# Substitutions in an antibody Fv against a DUF1842 protein

The target was a bacterial DUF1842 domain-containing protein.

Target sequence: MSTQSNLAGAYLAQGTIGNVGMPGAPIVHFSFVVVPSQHKVSGAVQITQATENGNYSGQVTGTLYATGLGNVTQIVAVKGTIHSEGVMPIEIPFEAHLAIDGSWNGTGGFSYANTHVESVPVTSK

Starting Fv, with heavy (HC) and light (LC) chains each numbered sequentially: VH: QITLKESGPTLVKPTQTLTLTCTVSGFSLSDEAVNWIRQPPGKALEWLGVIFQVGFVLYNAAFMSRLTITKDNSKNQVVLTMNNMDPVDTATYYCARRHEDIARFSFAYWGQGTLVTVSS VL: DIQMTQSPSSLSASVGDRVTITCKASQDISDYLAWYQQKPGKAPKLLIYDASNRFTGVPDRFSGSGYGTDFTFTISSLQPEDIATYFCQQYYDVPLTFGQGTKLEIK

Backbone model:
């Protein structure tokens, strides 16, 4: 991916945002179609959390920005609507920001409901 | 036509919170990232952080426990807040951005800078 | 953090001399390097970006070269108005870091 060519076609990026392995931490699992030439990102997110009614899923869209840095090469911002997976399904807004390299590893954060998470790992699958 | 200008107090006492404002003109904060950089007297420049177009911030880890960068696009303002100031934080504070034709983070536009002195 | 080390820390030269300043990165930064000029009491001015590209309006006597960890900045024929401090900056990774500077003086 990081060769002499700046060419990038559409691709699938999958991974997690969050402190995987920390008890009770909300983890965002993402599966995004990325079209770098159009600066577009779209796909699905699933949030898991070991709490009552802690799981959500939904669709997001957003943009990908080149940073001009050599390591943190991209900023991704997505937003959308997610639905609770509990007894009483609730539709709520979701937002996330990622600061990542070309392999989609780095740091990020997200917000949904009253939860606001920052400075957690973004790890590619 | 592109300008950045830092404003705020020039003298701060130890432990106080510093708030500096970078007022921009000739471009929209929704189009360009803005950086905060400081220079202690006689020393190298230190990058503090960057706020991107979408409001996402990357901080220098050495400062992030006491540093907040925010912006208000409608007011053309980027705000730096630094808690618990110490005499070693005495420096000239700059805001800066890249040239629109340069994709990478070299800084073509700088404010004039504002000297902040931290002393009793 | 990527450390940027400049050499020399100060330099005296005569008008017309060729001046060379080096900058060494503590790790491979490819060509993610800029050179700046700073005069006392003024903000830095960008001279060279991406190791070797002269910024718009910068005179031809200023040049840069290098890749990876070792970078060189050259003034081919020193002019009186070139008296300043010169420093490099890497933008490969955060935190962005700067060299400590080279003070350039006329003999």
């Amino acid at each position: 991916m990081s060769t002499q060519s700046n060419l990038a076609g559409a691709y699938l990026a999958q991974g997690t945002i969050g402190n995987v392995g920390m008890p009770g931490a909300p983890i965002v699992h993402f599966s995004f179609v990325v079209v770098p030439s159009q600066h577009k990102v779209s796909g699905a997110v699933q949030i898991t959390q070991a709490t009552e009614n802690g799981n959500y899923s939904g669709q997001v869209t957003g943009t990908l920005y080149a940073t001009g840095l050599g390591n943190v090469t991209q900023i991704v911002a997505v937003k959308g609507t997610i639905h609770s997976e509990g007894v009483m399904p609730i539709e709520i807004p979701f937002e996330a920001h990622l600061a990542i390299d070309g392999s989609w590893n780095g740091t990020g954060g997200f917000s949904y409901a009253n939860t606001h998470v920052e400075s957690v790992p973004v790890t590619s699958k | 036509q592109i300008t950045l200008k830092e404003s705020g107090p020039t003298l701060v006492k130890p432990t106080q919170t510093l708030t500096l404002t970078c007022t921009v003109s000739g471009f929209s904060l929704s189009d360009e990232a803005v950086n905060w950089i400081r220079q202690p007297p006689g020393k190298a420049l230190e990058w503090l952080g960057v706020i991107f177009q979408v409001g996402f911030v990357l901080y220098n880890a050495a400062f992030m426990s006491r540093l907040t960068i925010t912006k208000d696009n409608s007011k053309n303002q980027v705000v730096l807040t630094m808690n618990n100031m110490d005499p070693v934080d005495t420096a000239t504070y700059y805001c800066a951005r890249r040239h629109e034709d340069i994709a990478r983070f070299s800084f073509a536009y700088w404010g004039q800078g504002t000297l902040v002195t931290v002393s009793s | 953090d990527i450390q940027m080390t400049q050499s020399p820390s100060s330099l005296s030269a005569s008008v017309g001399d060729r001046v060379t300043i080096t900058c060494k990165a503590s790790q491979d930064i490819s060509d993610y390097l800029a050179w700046y000029q700073q005069k006392p009491g003024k903000a830095p001015k960008l001279l060279i970006y991406d190791a070797s590209n002269r910024f718009t309006g910068v005179p031809d006597r200023f040049s840069g070269s290098g890749y990876g960890t070792d970078f060189t900045f050259t003034i081919s024929s020193l002019q009186p108005e070139d008296i300043a401090t010169y420093f490099c900056q890497q933008y490969y990774d955060v935190p962005l870091t700067f060299g400590q500077g080279t003070k350039l003086e006329i003999k």

All structures and outcomes here are computational: a prediction, not an assay, decided each comparison.

## The light-chain loops and CDR-H2

Design 1 changed Y to N at LC position 32, in CDR-L1, where the tyrosine lay against target L69 and G70. With the starting Fv as the template (the best design so far), the predicted binding outcome was a loss. The asparagine only grazed target G70, although HC F105 gained a backbone hydrogen bond to target G68. A small amide probably could not cover this target loop as the ring had.

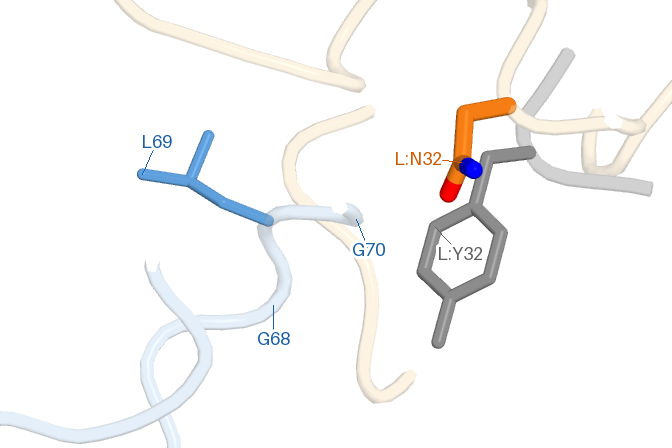
Y to N at LC position 32, with the old side chain gray, the new one orange, and target G68, L69 and G70 blue. Each close-up shows one of several predicted models, with close polar atoms joined by dashes; the description keeps to bonds found in a majority of the models.

Design 2 combined F to L at HC position 52, in CDR-H2, with D to I at LC position 93, in CDR-L3. The phenylalanine had rested on target T67 and I75, and the aspartate had hydrogen-bonded to target N71. The pair yielded a binder predicted to grip far less firmly than the template. No reliable pose emerged, and this design alone could not apportion the loss.

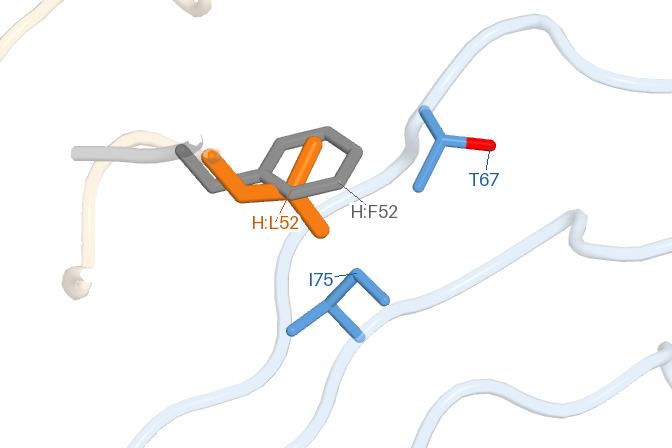
F to L at HC position 52, beside target T67 and I75.

Design 3 paired F to L at HC position 56 with Y to S at LC position 92. HC F56 had contacted target I75, H97 and A99, while LC Y92 made backbone hydrogen bonds with target G70 and N71. Owing to these substitutions, the modelled complex weakened greatly. Its geometry was uncertain, and neither change could be singled out.

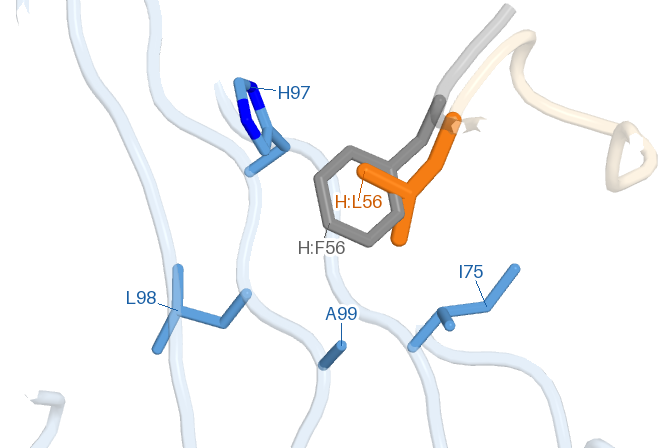
F to L at HC position 56, with target I75, H97, L98 and A99.

Design 4 changed V to I at LC position 94, which just brushed target L69. Against the template, the predicted outcome was a wash, and valine was retained. Isoleucine made the same marginal contact, and HC F105 gained a backbone hydrogen bond to target G68. The extra carbon apparently added little useful packing.

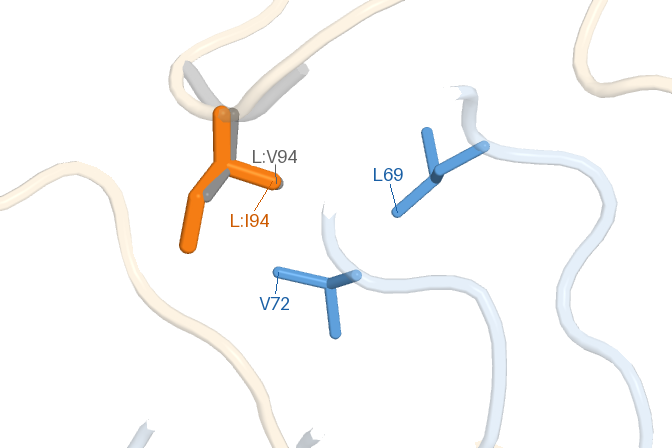
V to I at LC position 94, near target L69 and V72.

Design 5 changed Y to Q at LC position 32, replacing the ring over target L69 and G70. The resulting binder was expected to hold the target much less firmly than the template. It could not be placed with confidence. Both amides had now fallen short of tyrosine, suggesting that this site needed a broad packing surface.

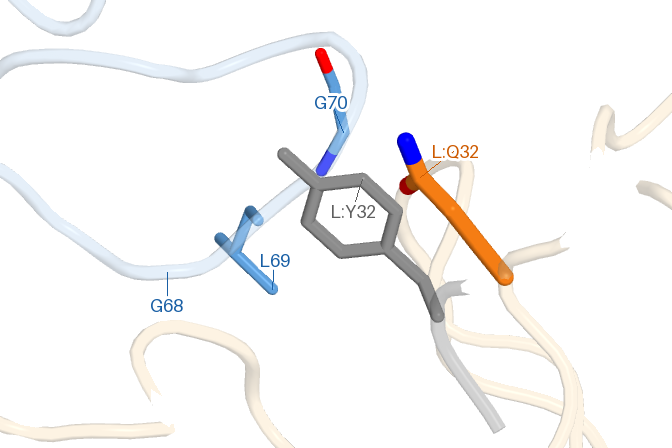
Y to Q at LC position 32, with target G68, L69 and G70.

Design 6 changed D to W at LC position 93, whose aspartate packed against and hydrogen-bonded to target N71. With this substitution, the predicted complex weakened relative to the template. No dependable pose showed why, though the large indole may have been hard to accommodate beside the target loop.

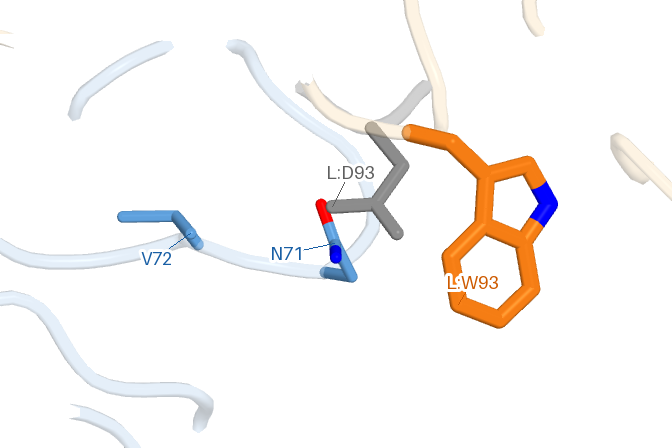
D to W at LC position 93, beside target N71 and V72.

## CDR-H2 and the target strands

Design 7 changed L to T at HC position 58, which lightly touched target L69, V72 and A99. The computed outcome, compared with the template, was a loss. The new contacts were unresolved, but a shorter, more polar side chain plausibly suited these nonpolar neighbors less well.

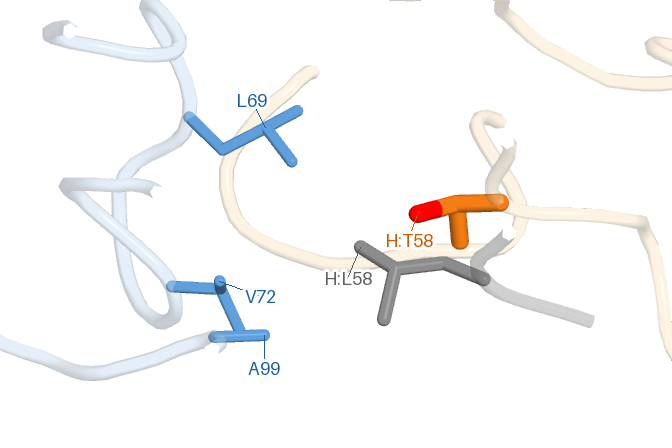
L to T at HC position 58, with target L69, V72 and A99.

Design 8 changed only F to L at HC position 52, removing the ring from target T67 and I75. This yielded a binder with a far weaker predicted grip than the template's. No trustworthy pose was obtained. The substitution was thus sufficient for a loss like that of design 2, suggesting that hydrophobicity alone was not enough here.

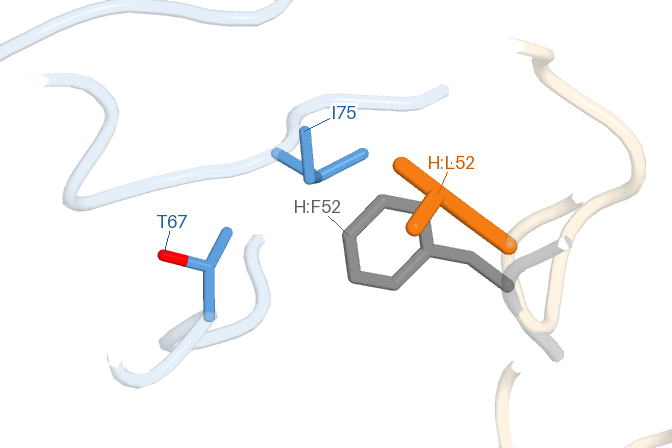
F to L at HC position 52, shown with target T67 and I75.

Design 9 changed F to I at HC position 52, at the same contact with target T67 and I75. As a result, the modelled complex became much weaker than the template. Its arrangement was again uncertain. Like leucine, isoleucine probably could not reproduce the flat face of the ring.

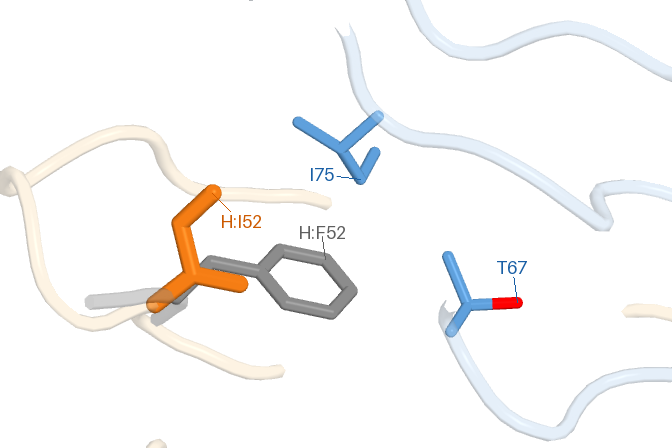
F to I at HC position 52, laid onto the earlier design's pose, with target T67 and I75.

Design 10 changed F to V at HC position 56, where the ring met target I75, H97 and A99. The predicted binding outcome was a gain, and this design became the template. Valine kept the contacts with target I75 and H97 but gave up A99. A compact side chain may have fitted these strands more easily; leucine in design 3 offered no clean comparison, having come with a second substitution.

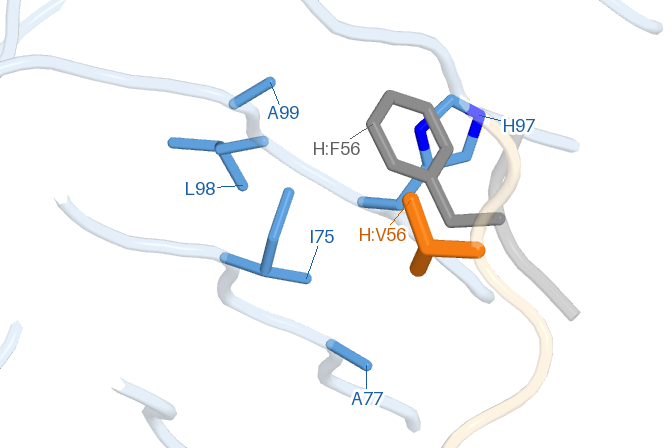
F to V at HC position 56, with target I75, A77, H97, L98 and A99.

Design 11 changed F to H at HC position 52, offering target T67 and I75 a different ring. The binder was predicted to grip far less firmly than the new template. Histidine retained target I75 but lost T67, while LC Y91 gained a backbone hydrogen bond to target G70. Taken together, the replacements suggested a need for a side chain both aromatic and nonpolar.

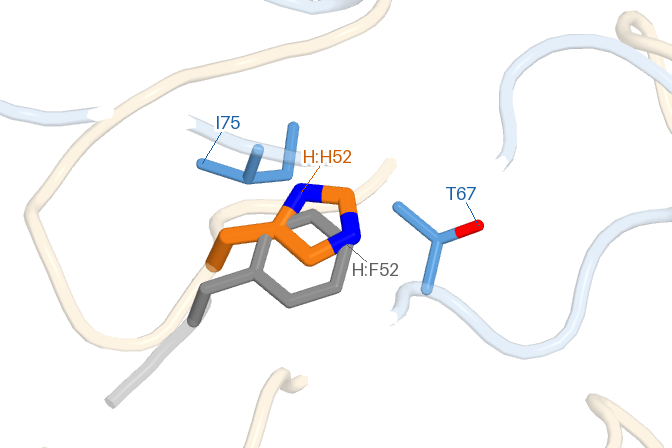
F to H at HC position 52, beside target T67 and I75.

## The light chain and the loop around target G70

Design 12 changed Y to V at LC position 92. In the template, this tyrosine packed against target G70 and N71 and made backbone hydrogen bonds with both. Owing to the substitution, the computed complex weakened. Those bonds survived, and LC Y91 added one to target G70, but packing against target N71 disappeared. Valine's branching close to the backbone may have suited this site poorly.

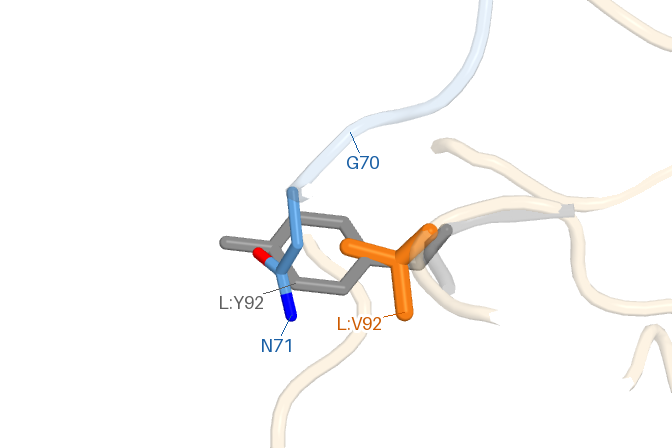
Y to V at LC position 92, with target G70 and N71.

Design 13 combined L to V at HC position 58 with Y to G at LC position 92. The leucine had skimmed target L69, V72 and A99, and the tyrosine's backbone had bonded to target G70 and N71. Relative to the template, the predicted result was a loss.

HC V58 packed against target L69 and V72, and HC F52, HC F105 and LC V94 also gained contacts along that loop. However, LC G92 lacked the backbone bonds, and LC Y32 lost its packing against target L69 and G70. Glycine's flexibility may have loosened the light chain's hold, although neither substitution was tested alone.

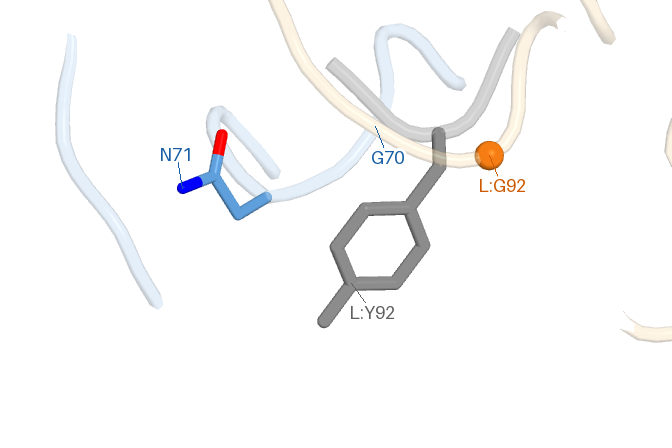
Y to G at LC position 92, near target G70 and N71.

Design 14 changed Y to Q at LC position 32, again replacing the ring on target L69 and G70, now with HC V56 present. The binder's expected grip was far weaker than the template's. No reliable pose was found, and the apparent need for the ring had persisted despite the change in CDR-H2.

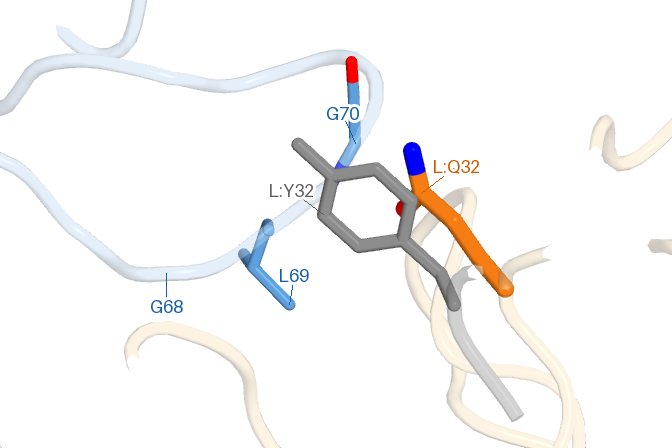
Y to Q at LC position 32, beside target G68, L69 and G70.

Design 15 changed Y to Q at LC position 92, the backbone partner of target G70 and N71. The modelled complex stayed about as strong as before, and the template was kept. Glutamine preserved the backbone bonds, LC Y91 bonded to target G70, and LC V94 packed against target L69. Packing on target N71 was lost, as with valine, so that contact alone did not explain design 12. An unbranched side chain may simply have been easier to accommodate.

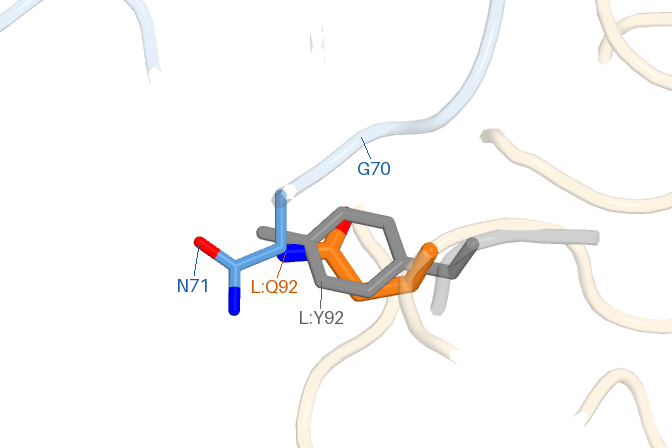
Y to Q at LC position 92, with target G70 and N71.

## CDR-H2 and the CDR3 loops

Design 16 changed V to P at HC position 54, which sat against target Y65 and A77. The predicted outcome against the template was a gain, and proline was carried forward. It kept both contacts and also reached target I75. Its ring probably extended the nonpolar packing and may have steadied CDR-H2.

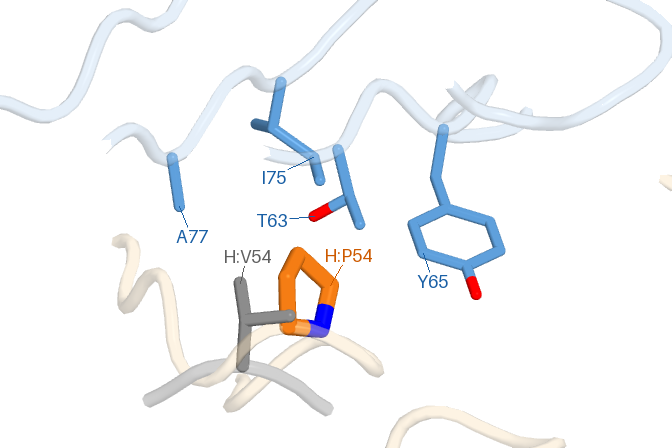
V to P at HC position 54, with target T63, Y65, I75 and A77.

Design 17 combined F to M at HC position 105, in CDR-H3, with D to F at LC position 93. In the template, HC F105 only grazed target T67, G68 and L69, while LC D93 hydrogen-bonded to target N71. The pair yielded a binder predicted to grip far more firmly, and both substitutions were kept.

HC M105 made a backbone hydrogen bond with target G68 and packed against target L69, which LC L96 now contacted too. LC F93 lay against target N71 without the hydrogen bond. Flexible methionine may have let the target loop settle between the chains, but the credit could not be divided between the substitutions.

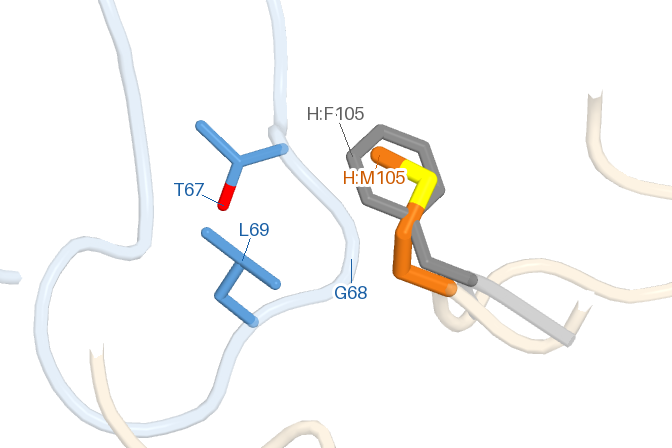
F to M at HC position 105, with target T67, G68 and L69.

## The whole interface

Design 17 was the best overall, with predicted binding far better than that of the starting Fv. It carried HC P54, HC V56, HC M105 and LC F93.

Final sequence: VH: QITLKESGPTLVKPTQTLTLTCTVSGFSLSDEAVNWIRQPPGKALEWLGVIFQPGVVLYNAAFMSRLTITKDNSKNQVVLTMNNMDPVDTATYYCARRHEDIARMSFAYWGQGTLVTVSS VL: DIQMTQSPSSLSASVGDRVTITCKASQDISDYLAWYQQKPGKAPKLLIYDASNRFTGVPDRFSGSGYGTDFTFTISSLQPEDIATYFCQQYYFVPLTFGQGTKLEIK

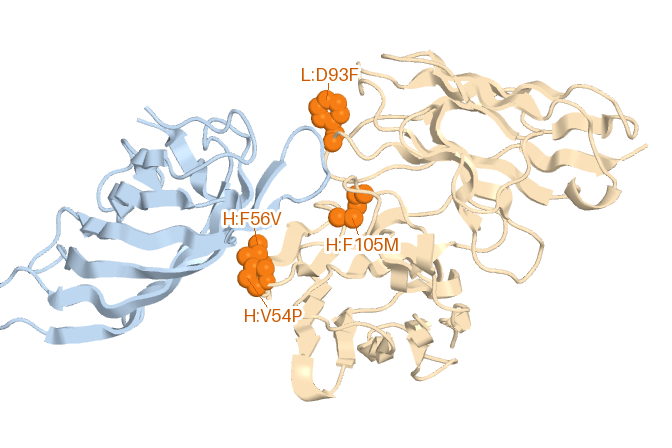
The final complex, with the target pale blue, the binder pale orange, and side chains that differ from the start as orange spheres.

Along the target's strands, the predictions favored closely fitted nonpolar side chains from CDR-H2: phenylalanine at HC 52 against target I75 and nearby T67, proline at HC 54 against target Y65, I75 and A77, and a compact valine at HC 56.

Along the target loop from G68 to N71, they favored tyrosine at LC 32 and backbone hydrogen bonds from CDR-H3 and CDR-L3, with either tyrosine or glutamine at LC 92. Methionine at HC 105 and phenylalanine at LC 93 were favored as a pair, while LC 94 accepted valine or isoleucine.

The predictions argued against aliphatic residues or histidine at HC 52, amides at LC 32, threonine at HC 58, tryptophan at LC 93, and valine or possibly glycine at LC 92.